A phenylalanine on one strand of the RNA 2',3'-cyclic phosphodiesterase from Jeotgalibacillus offers its ring as a resting place for a helix. This enzyme is our target, and the binder is a helical miniprotein of 69 residues. All structures and binding effects here are computed predictions, not measurements.

The target: MRMERVCMEPHYFLAVSLTKPAREHLALQQEEWKKIYSFKKWTHPEDFHLTLSFLGSADSSFLEQFKNRLQEKLPVYHSFEVVVREVGTFGHSLKPRILWAGPEASDSLQQLYEGVQLSLEEAGRKRENRPFRPHITVAKKWDHQESITLKQDLLPFILEVKDIVLYQIFPEKTPRYKGVWNYKLMS

The starting binder: NKNYTEDELEVFRYFLGGLKYALKNFPDFKKRYLEKIGKRKDPSSPDSILEVLSETFDEHPKVANILIV

Predicted structure:
Amino acid sequence: MRMERVCMEPHYFLAVSLTKPAREHLALQQEEWKKIYSFKKWTHPEDFHLTLSFLGSADSSFLEQFKNRLQEKLPVYHSFEVVVREVGTFGHSLKPRILWAGPEASDSLQQLYEGVQLSLEEAGRKRENRPFRPHITVAKKWDHQESITLKQDLLPFILEVKDIVLYQIFPEKTPRYKGVWNYKLMS
Amino acid sequence: NKNYTEDELEVFRYFLGGLKYALKNFPDFKKRYLEKIGKRKDPSSPDSILEVLSETFDEHPKVANILIV
């Protein structure tokens, strides 16, 4: 038992969950990447998601206000498709912290993100200042002496953006994220 | 004084939000981060910050699991 004794309040984020076909496609691609890349941790397929807003710790009053604002704003958005084609990394370019798959630029996705940010602000939180960089994390922490040689070898797939999920984080579990609220965009 | 590309600055900004949250909410993480960054020759550079952040996440895997979603 060690010293990182933190009194862990529940932590949350809002995300697009992957539809079953998208999740299965990415999981198969991930299995191929495991054969060629040396990452320490690989995202469990049930944990694949595209983050819209990291909320940090939150009490029930904030979560209810945020959900109410989302329920007011989300009905203007219909479900839409994005093409996931890009492979990239975050962190040190030679030994990255994150390997991700990313969507092509989408005005619909950007507008959904802005609606989420407005809902966050109306619930009393500060808007995110950093640019929206949509991505789906598939692996974490490069773990090899030699640098990564990143390949653009993702077979592109369709992600239907339909389910917006509030996840609670369980940092000691795998899979790590539990949906505690869900909003389904109209078709 | 390194000139950074816009892509490099976007990556830096992606992690900076997590760093800011971690420094506010995780005292042991904060202590270790500040010890490490204080030993860097250029502690305000994006490279120094990202390297120290990565090292500090390695020492605090529970925090990393919360912040790197």

Each variant is built on the baseline, the best design so far, and compared with it.

V63G strips the side chain from the binder's Val63, in helix 4, which only grazes the target's Glu4. If this edit is made, binding is predicted to be far poorer. The variant has no reliably modelled position on the target. So faint a contact hardly explains that; glycine may instead destabilize the helix.

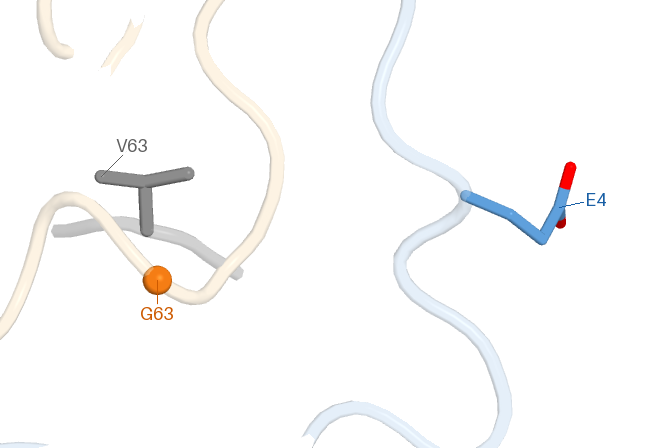
V63G near the target's Glu4, with the old side chain gray, the new one orange and target residues blue. Dashes in these pictures mark polar contacts in a single prediction; only those that persist from model to model count as bonds in the text.

F26I changes a binder loop residue that rests against the target's Met8. The variant is predicted to bind more weakly than the baseline. Isoleucine meets the target's Val6 and Cys7 instead, and the binder's Lys62 and Ile66 also lose Met8. The ring may hold that small cluster together.

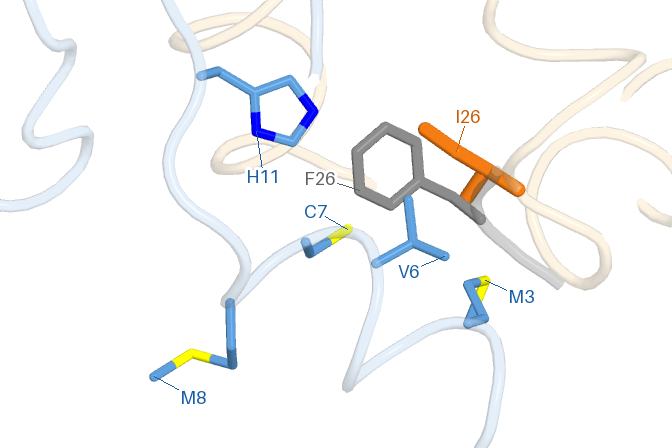
F26I with the target's Val6, Cys7 and Met8.

In R13N+N65D, the binder's Arg13 in helix 1 brushes the target's Arg130 and Pro131, while Asn65 in helix 4 lies against Pro171 and Arg176 and hydrogen-bonds to the Pro171 backbone. I'd call the pair neutral for predicted binding, so the baseline stays. Asp65 forms salt bridges with the target's Lys41 and Arg176, and Asn13 remains peripheral. Either the bridges add little or R13N offsets them.

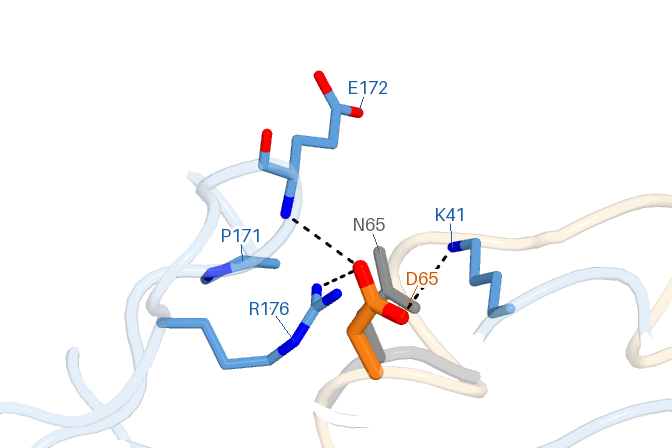
N65D with the target's Lys41, Pro171, Glu172 and Arg176.

F15R replaces a helix 1 ring that nestles against the target's Phe90, Gly91 and Ile98. With this edit, binding is expected to be poorer. Arginine makes only glancing contact with Phe90 and Ile98, probably because a charged group suits this greasy patch badly.

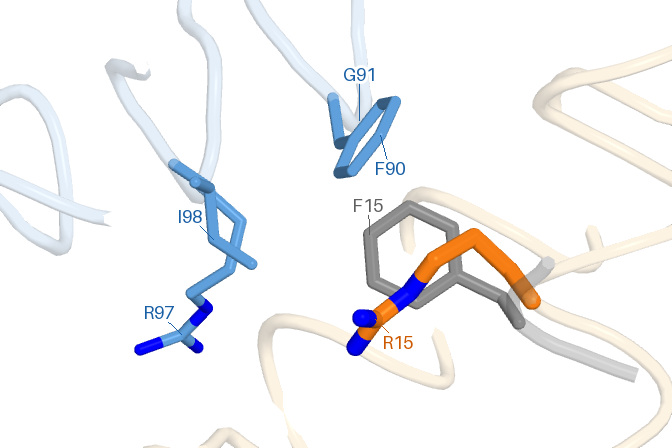
F15R with the target's Phe90, Gly91, Arg97 and Ile98.

F57L+N65D pairs the same aspartate with an edit to the binder's Phe57, in helix 3, which leans on the target's Arg97. This variant is predicted to bind more strongly, and it becomes the baseline. Leu57 keeps the Arg97 contact, the binder's Ile68 now reaches Arg97 too, and Asp65 again bridges to Lys41 and Arg176. The smaller leucine may let its neighbors settle, though neither edit is tested alone.

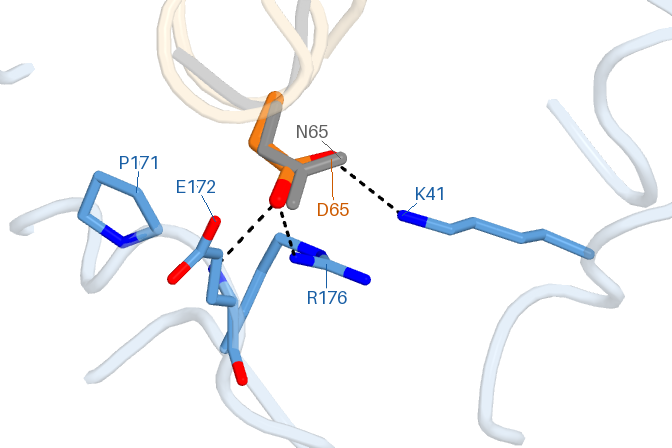
N65D with the target's Lys41, Pro171, Glu172 and Arg176.

Y21N+I68E alters helix 1 and the binder's tail. Tyr21 covers the target's His11, Phe54 and Gly56, hydrogen-bonding to His11 and the Ser57 backbone; Ile68 lies against the target's Arg97, Ile98 and Lys140. I'd call this a heavy loser for predicted binding. Glu68 keeps its contacts and adds salt bridges to Arg97 and Lys140, but Asn21 merely skims Phe54. Losing the tyrosine is the likelier cause, although partly burying a charge could also cost something.

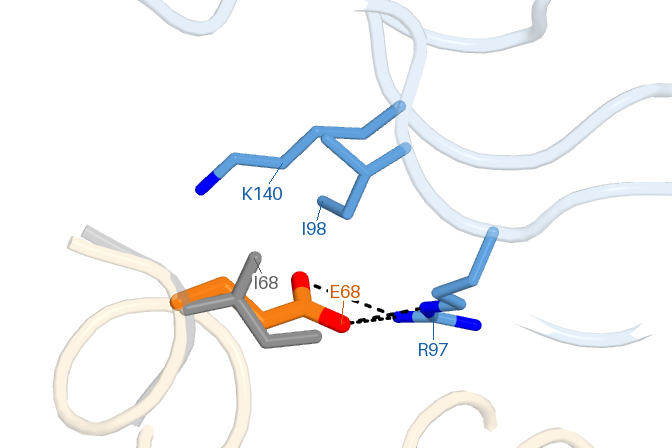
I68E with the target's Arg97, Ile98 and Lys140.

V11S+K20E edits helix 1, where Val11 touches the target's Phe90 and Lys20 just brushes its Asn129. If both edits are made, modelled binding is better, and both are carried forward. Ser11 keeps Phe90 and hydrogen-bonds to the target's Gly91 backbone, while Glu20 has no lasting contact. The new bond is a plausible reason, but the charge reversal could also help near this arginine-rich surface.

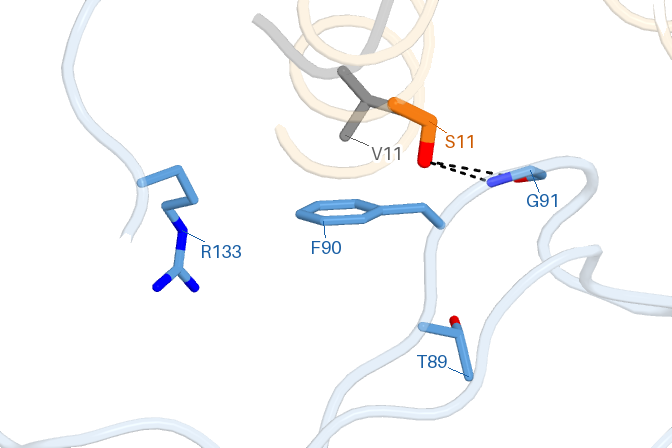
V11S with the target's Thr89, Phe90, Gly91 and Arg133.

F15M returns to the binder's Phe15, now touching the target's Phe90, Gly91, Arg97 and Ile98. The variant is expected to bind more strongly and takes over as baseline. Methionine gives up Ile98 but keeps the rest. Nearby, the binder's Glu8 gains a hydrogen bond to the target's Ser93, and its Asp47 meets the target's His92. A flexible side chain that is still nonpolar may let the binder sit closer to this loop.

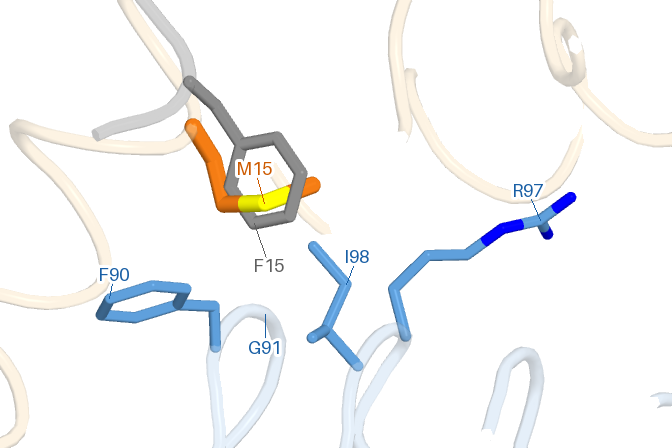
F15M with the target's Phe90, Gly91, Arg97 and Ile98.

S44N changes a binder loop residue with no persistent target contact. I'd call it neutral for predicted binding, and it is not kept. Asparagine also stays clear of the target, which probably explains the indifference.

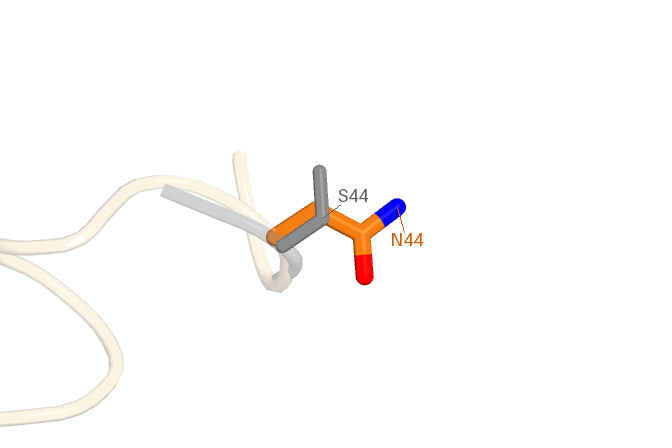
S44N, with no target residue close enough to draw.

M15F+D65N restores two starting residues, replacing Met15 on the target's Phe90 patch and Asp65 between its Lys41 and Arg176. With these reversions, binding is predicted to be poorer. Phe15 regains Ile98, but the contacts with the target's His92 and Ser93 vanish, as do the salt bridges at position 65. This fits the earlier preference for methionine and leaves the aspartate's own worth unsettled.

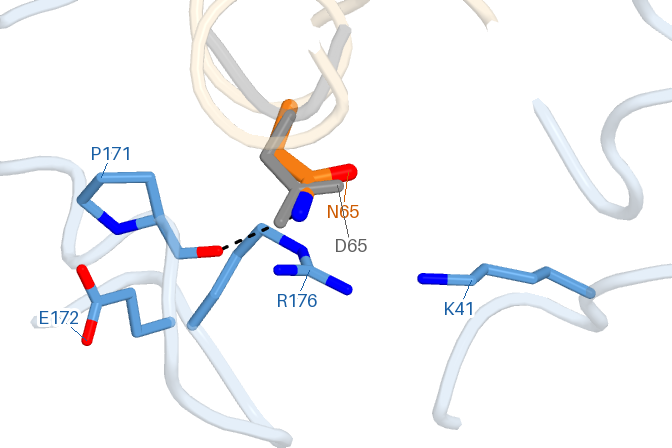
D65N with the target's Lys41, Pro171, Glu172 and Arg176.

E10F+D65G removes two binder acids: Glu10 in helix 1, paired with the target's Arg133, and Asp65, paired with its Lys41 and Arg176. The variant is expected to bind more weakly. Phe10 lies against the target's Pro131 and Arg133, and the binder's Asp7 takes over the Arg133 salt bridge, but Gly65 keeps only faint contacts. Lost charge pairing or a floppier helix 4 could be responsible.

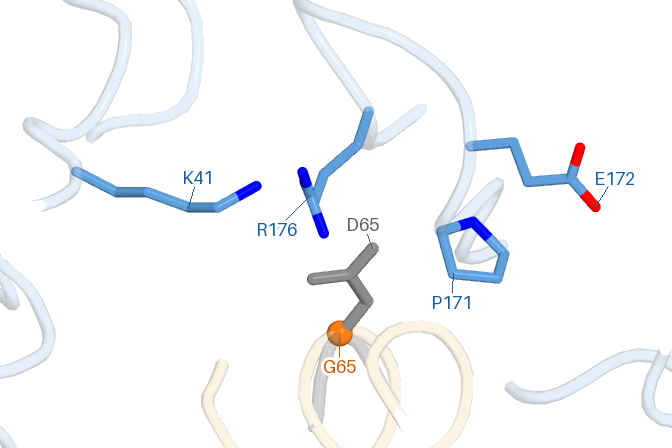
D65G with the target's Lys41, Pro171, Glu172 and Arg176.

E10L+I66D again replaces Glu10, the partner of Arg133, along with Ile66 in helix 4, which sits against the target's His11 and Pro171. I'd call it a big loser for predicted binding. Leu10 scarcely reaches Arg133. Asp66 trades its packing for a salt bridge to the target's Arg176, and neighboring Asp65 loses its hold on Pro171 and the Glu172 backbone. Position 66 probably needs nonpolar bulk, though the edits cannot be separated.

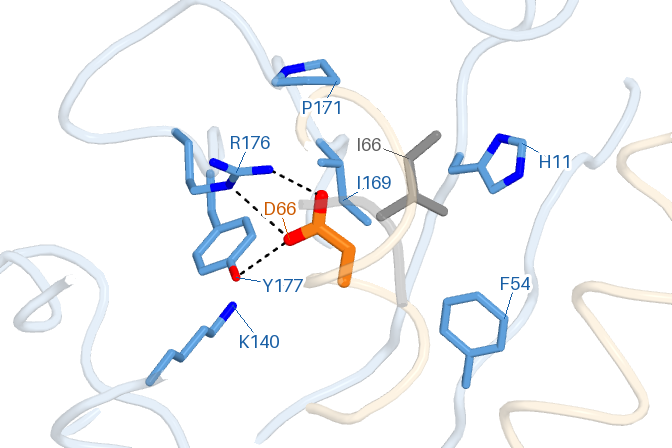
I66D with the target's His11, Phe54, Pro171 and Arg176.

E8L+S11V swaps out two polar residues of helix 1: Glu8, hydrogen-bonded to the target's Ser93, and Ser11, bonded to its Gly91 backbone. If these edits are made, binding is expected to be much poorer. Leu8 loses touch with the target, Val11 keeps only Phe90, and the binder's Asp47 lets go of His92. Neither new side chain can hydrogen-bond, which likely loosens the grip on this loop.

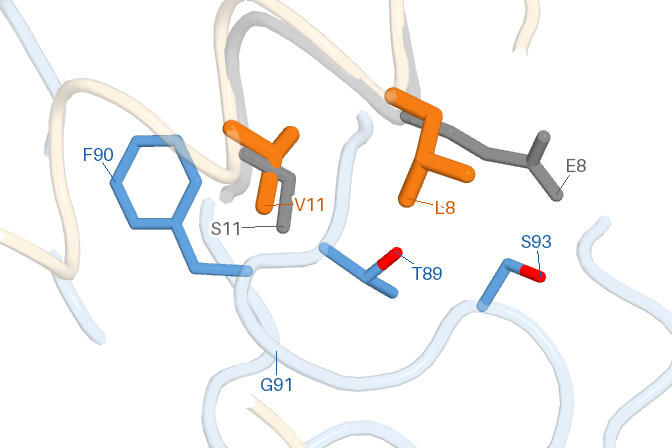
S11V and E8L with the target's Thr89, Phe90, Gly91 and Ser93.

Y14R+D47E changes Tyr14 in helix 1, which touches the target's Phe90 and hydrogen-bonds to its His135, and Asp47 in helix 3, which rests on its His92. The variant is predicted to bind more weakly. Arg14 keeps only Phe90, Glu47 hardly reaches His92, and the binder's Glu8 loses its bond to Ser93. A positive charge near the target's Arg130 and Arg133 may add to the cost.

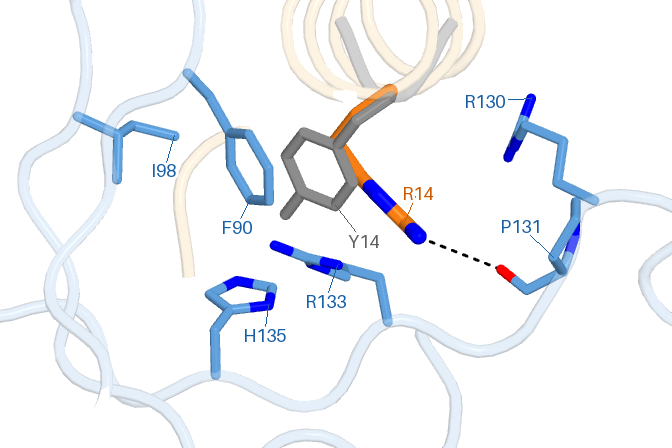
Y14R with the target's Phe90, Arg130, Arg133 and His135.

S11D+P61E replaces Ser11, with its bond to the target's Gly91, and Pro61 in helix 4, which grazes the target's Glu172. I'd call this a loser for predicted binding. Asp11 turns to a salt bridge with the target's Arg133, the Gly91 and Ser93 contacts disappear, and Glu61 finds no steady partner. The bridge seems a poor trade for those hydrogen bonds, though losing the proline may matter too.

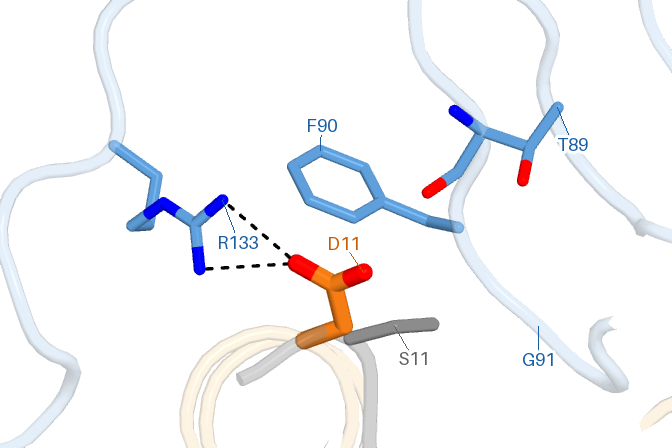
S11D with the target's Thr89, Phe90, Gly91 and Arg133.

I68Y enlarges the tail residue lying against the target's Arg97, Ile98 and Lys140. With this edit, modelled binding is comparable, and the baseline stands. Tyrosine keeps Ile98 and the backbone hydrogen bond to Lys140 but loses the other packing, while the binder's Leu67 gains a backbone bond to Lys140. The gains and losses may simply cancel.

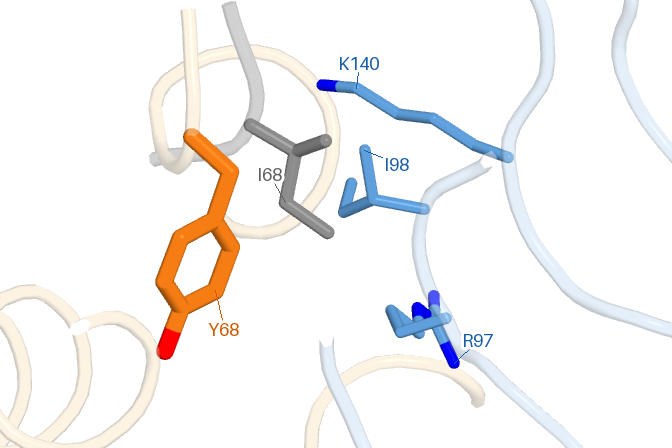
I68Y with the target's Arg97, Ile98 and Lys140.

The best design carries V11S+F15M+K20E+F57L+N65D. It has a confidently modelled interface and is predicted to bind far better than the start.

Its sequence: NKNYTEDELESFRYMLGGLEYALKNFPDFKKRYLEKIGKRKDPSSPDSILEVLSETLDEHPKVADILIV

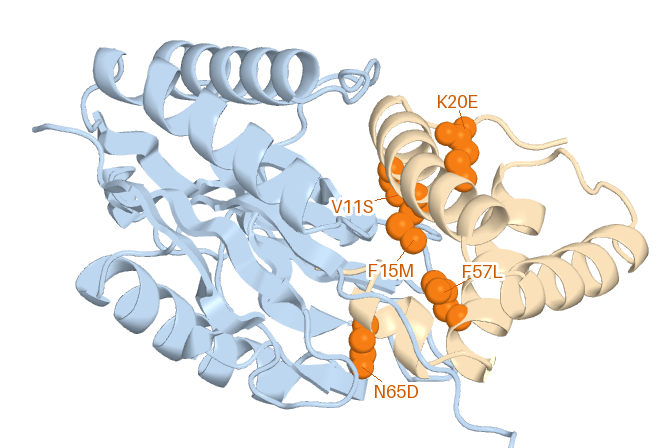
The final complex, with the target pale blue, the binder pale orange and side chains that differ from the start as orange spheres.

So what does this target want? Around its Phe90 and the loop from Gly91 to Ser93, the predictions favor a flexible nonpolar side chain at binder position 15, with methionine ahead of phenylalanine and arginine behind it. They also appear to favor a small hydrogen-bond donor at 11, glutamate at 8 and tyrosine at 14. Near the target's Met8, His11, Phe54 and Pro171, they point to aromatics at 21 and 26 and nonpolar bulk at 66. Acids at 10 and 65 match the target's basic residues, and leucine at 57 fits beside its Arg97. Of these choices, only those at 15 and 26 are tested singly.

Position 68 accepts isoleucine or tyrosine, and 44 takes serine or asparagine. The predictions argue against glycine in helix 4, even where the side chain hardly meets the target, and against giving up snug packing or a backbone hydrogen bond just to gain a salt bridge.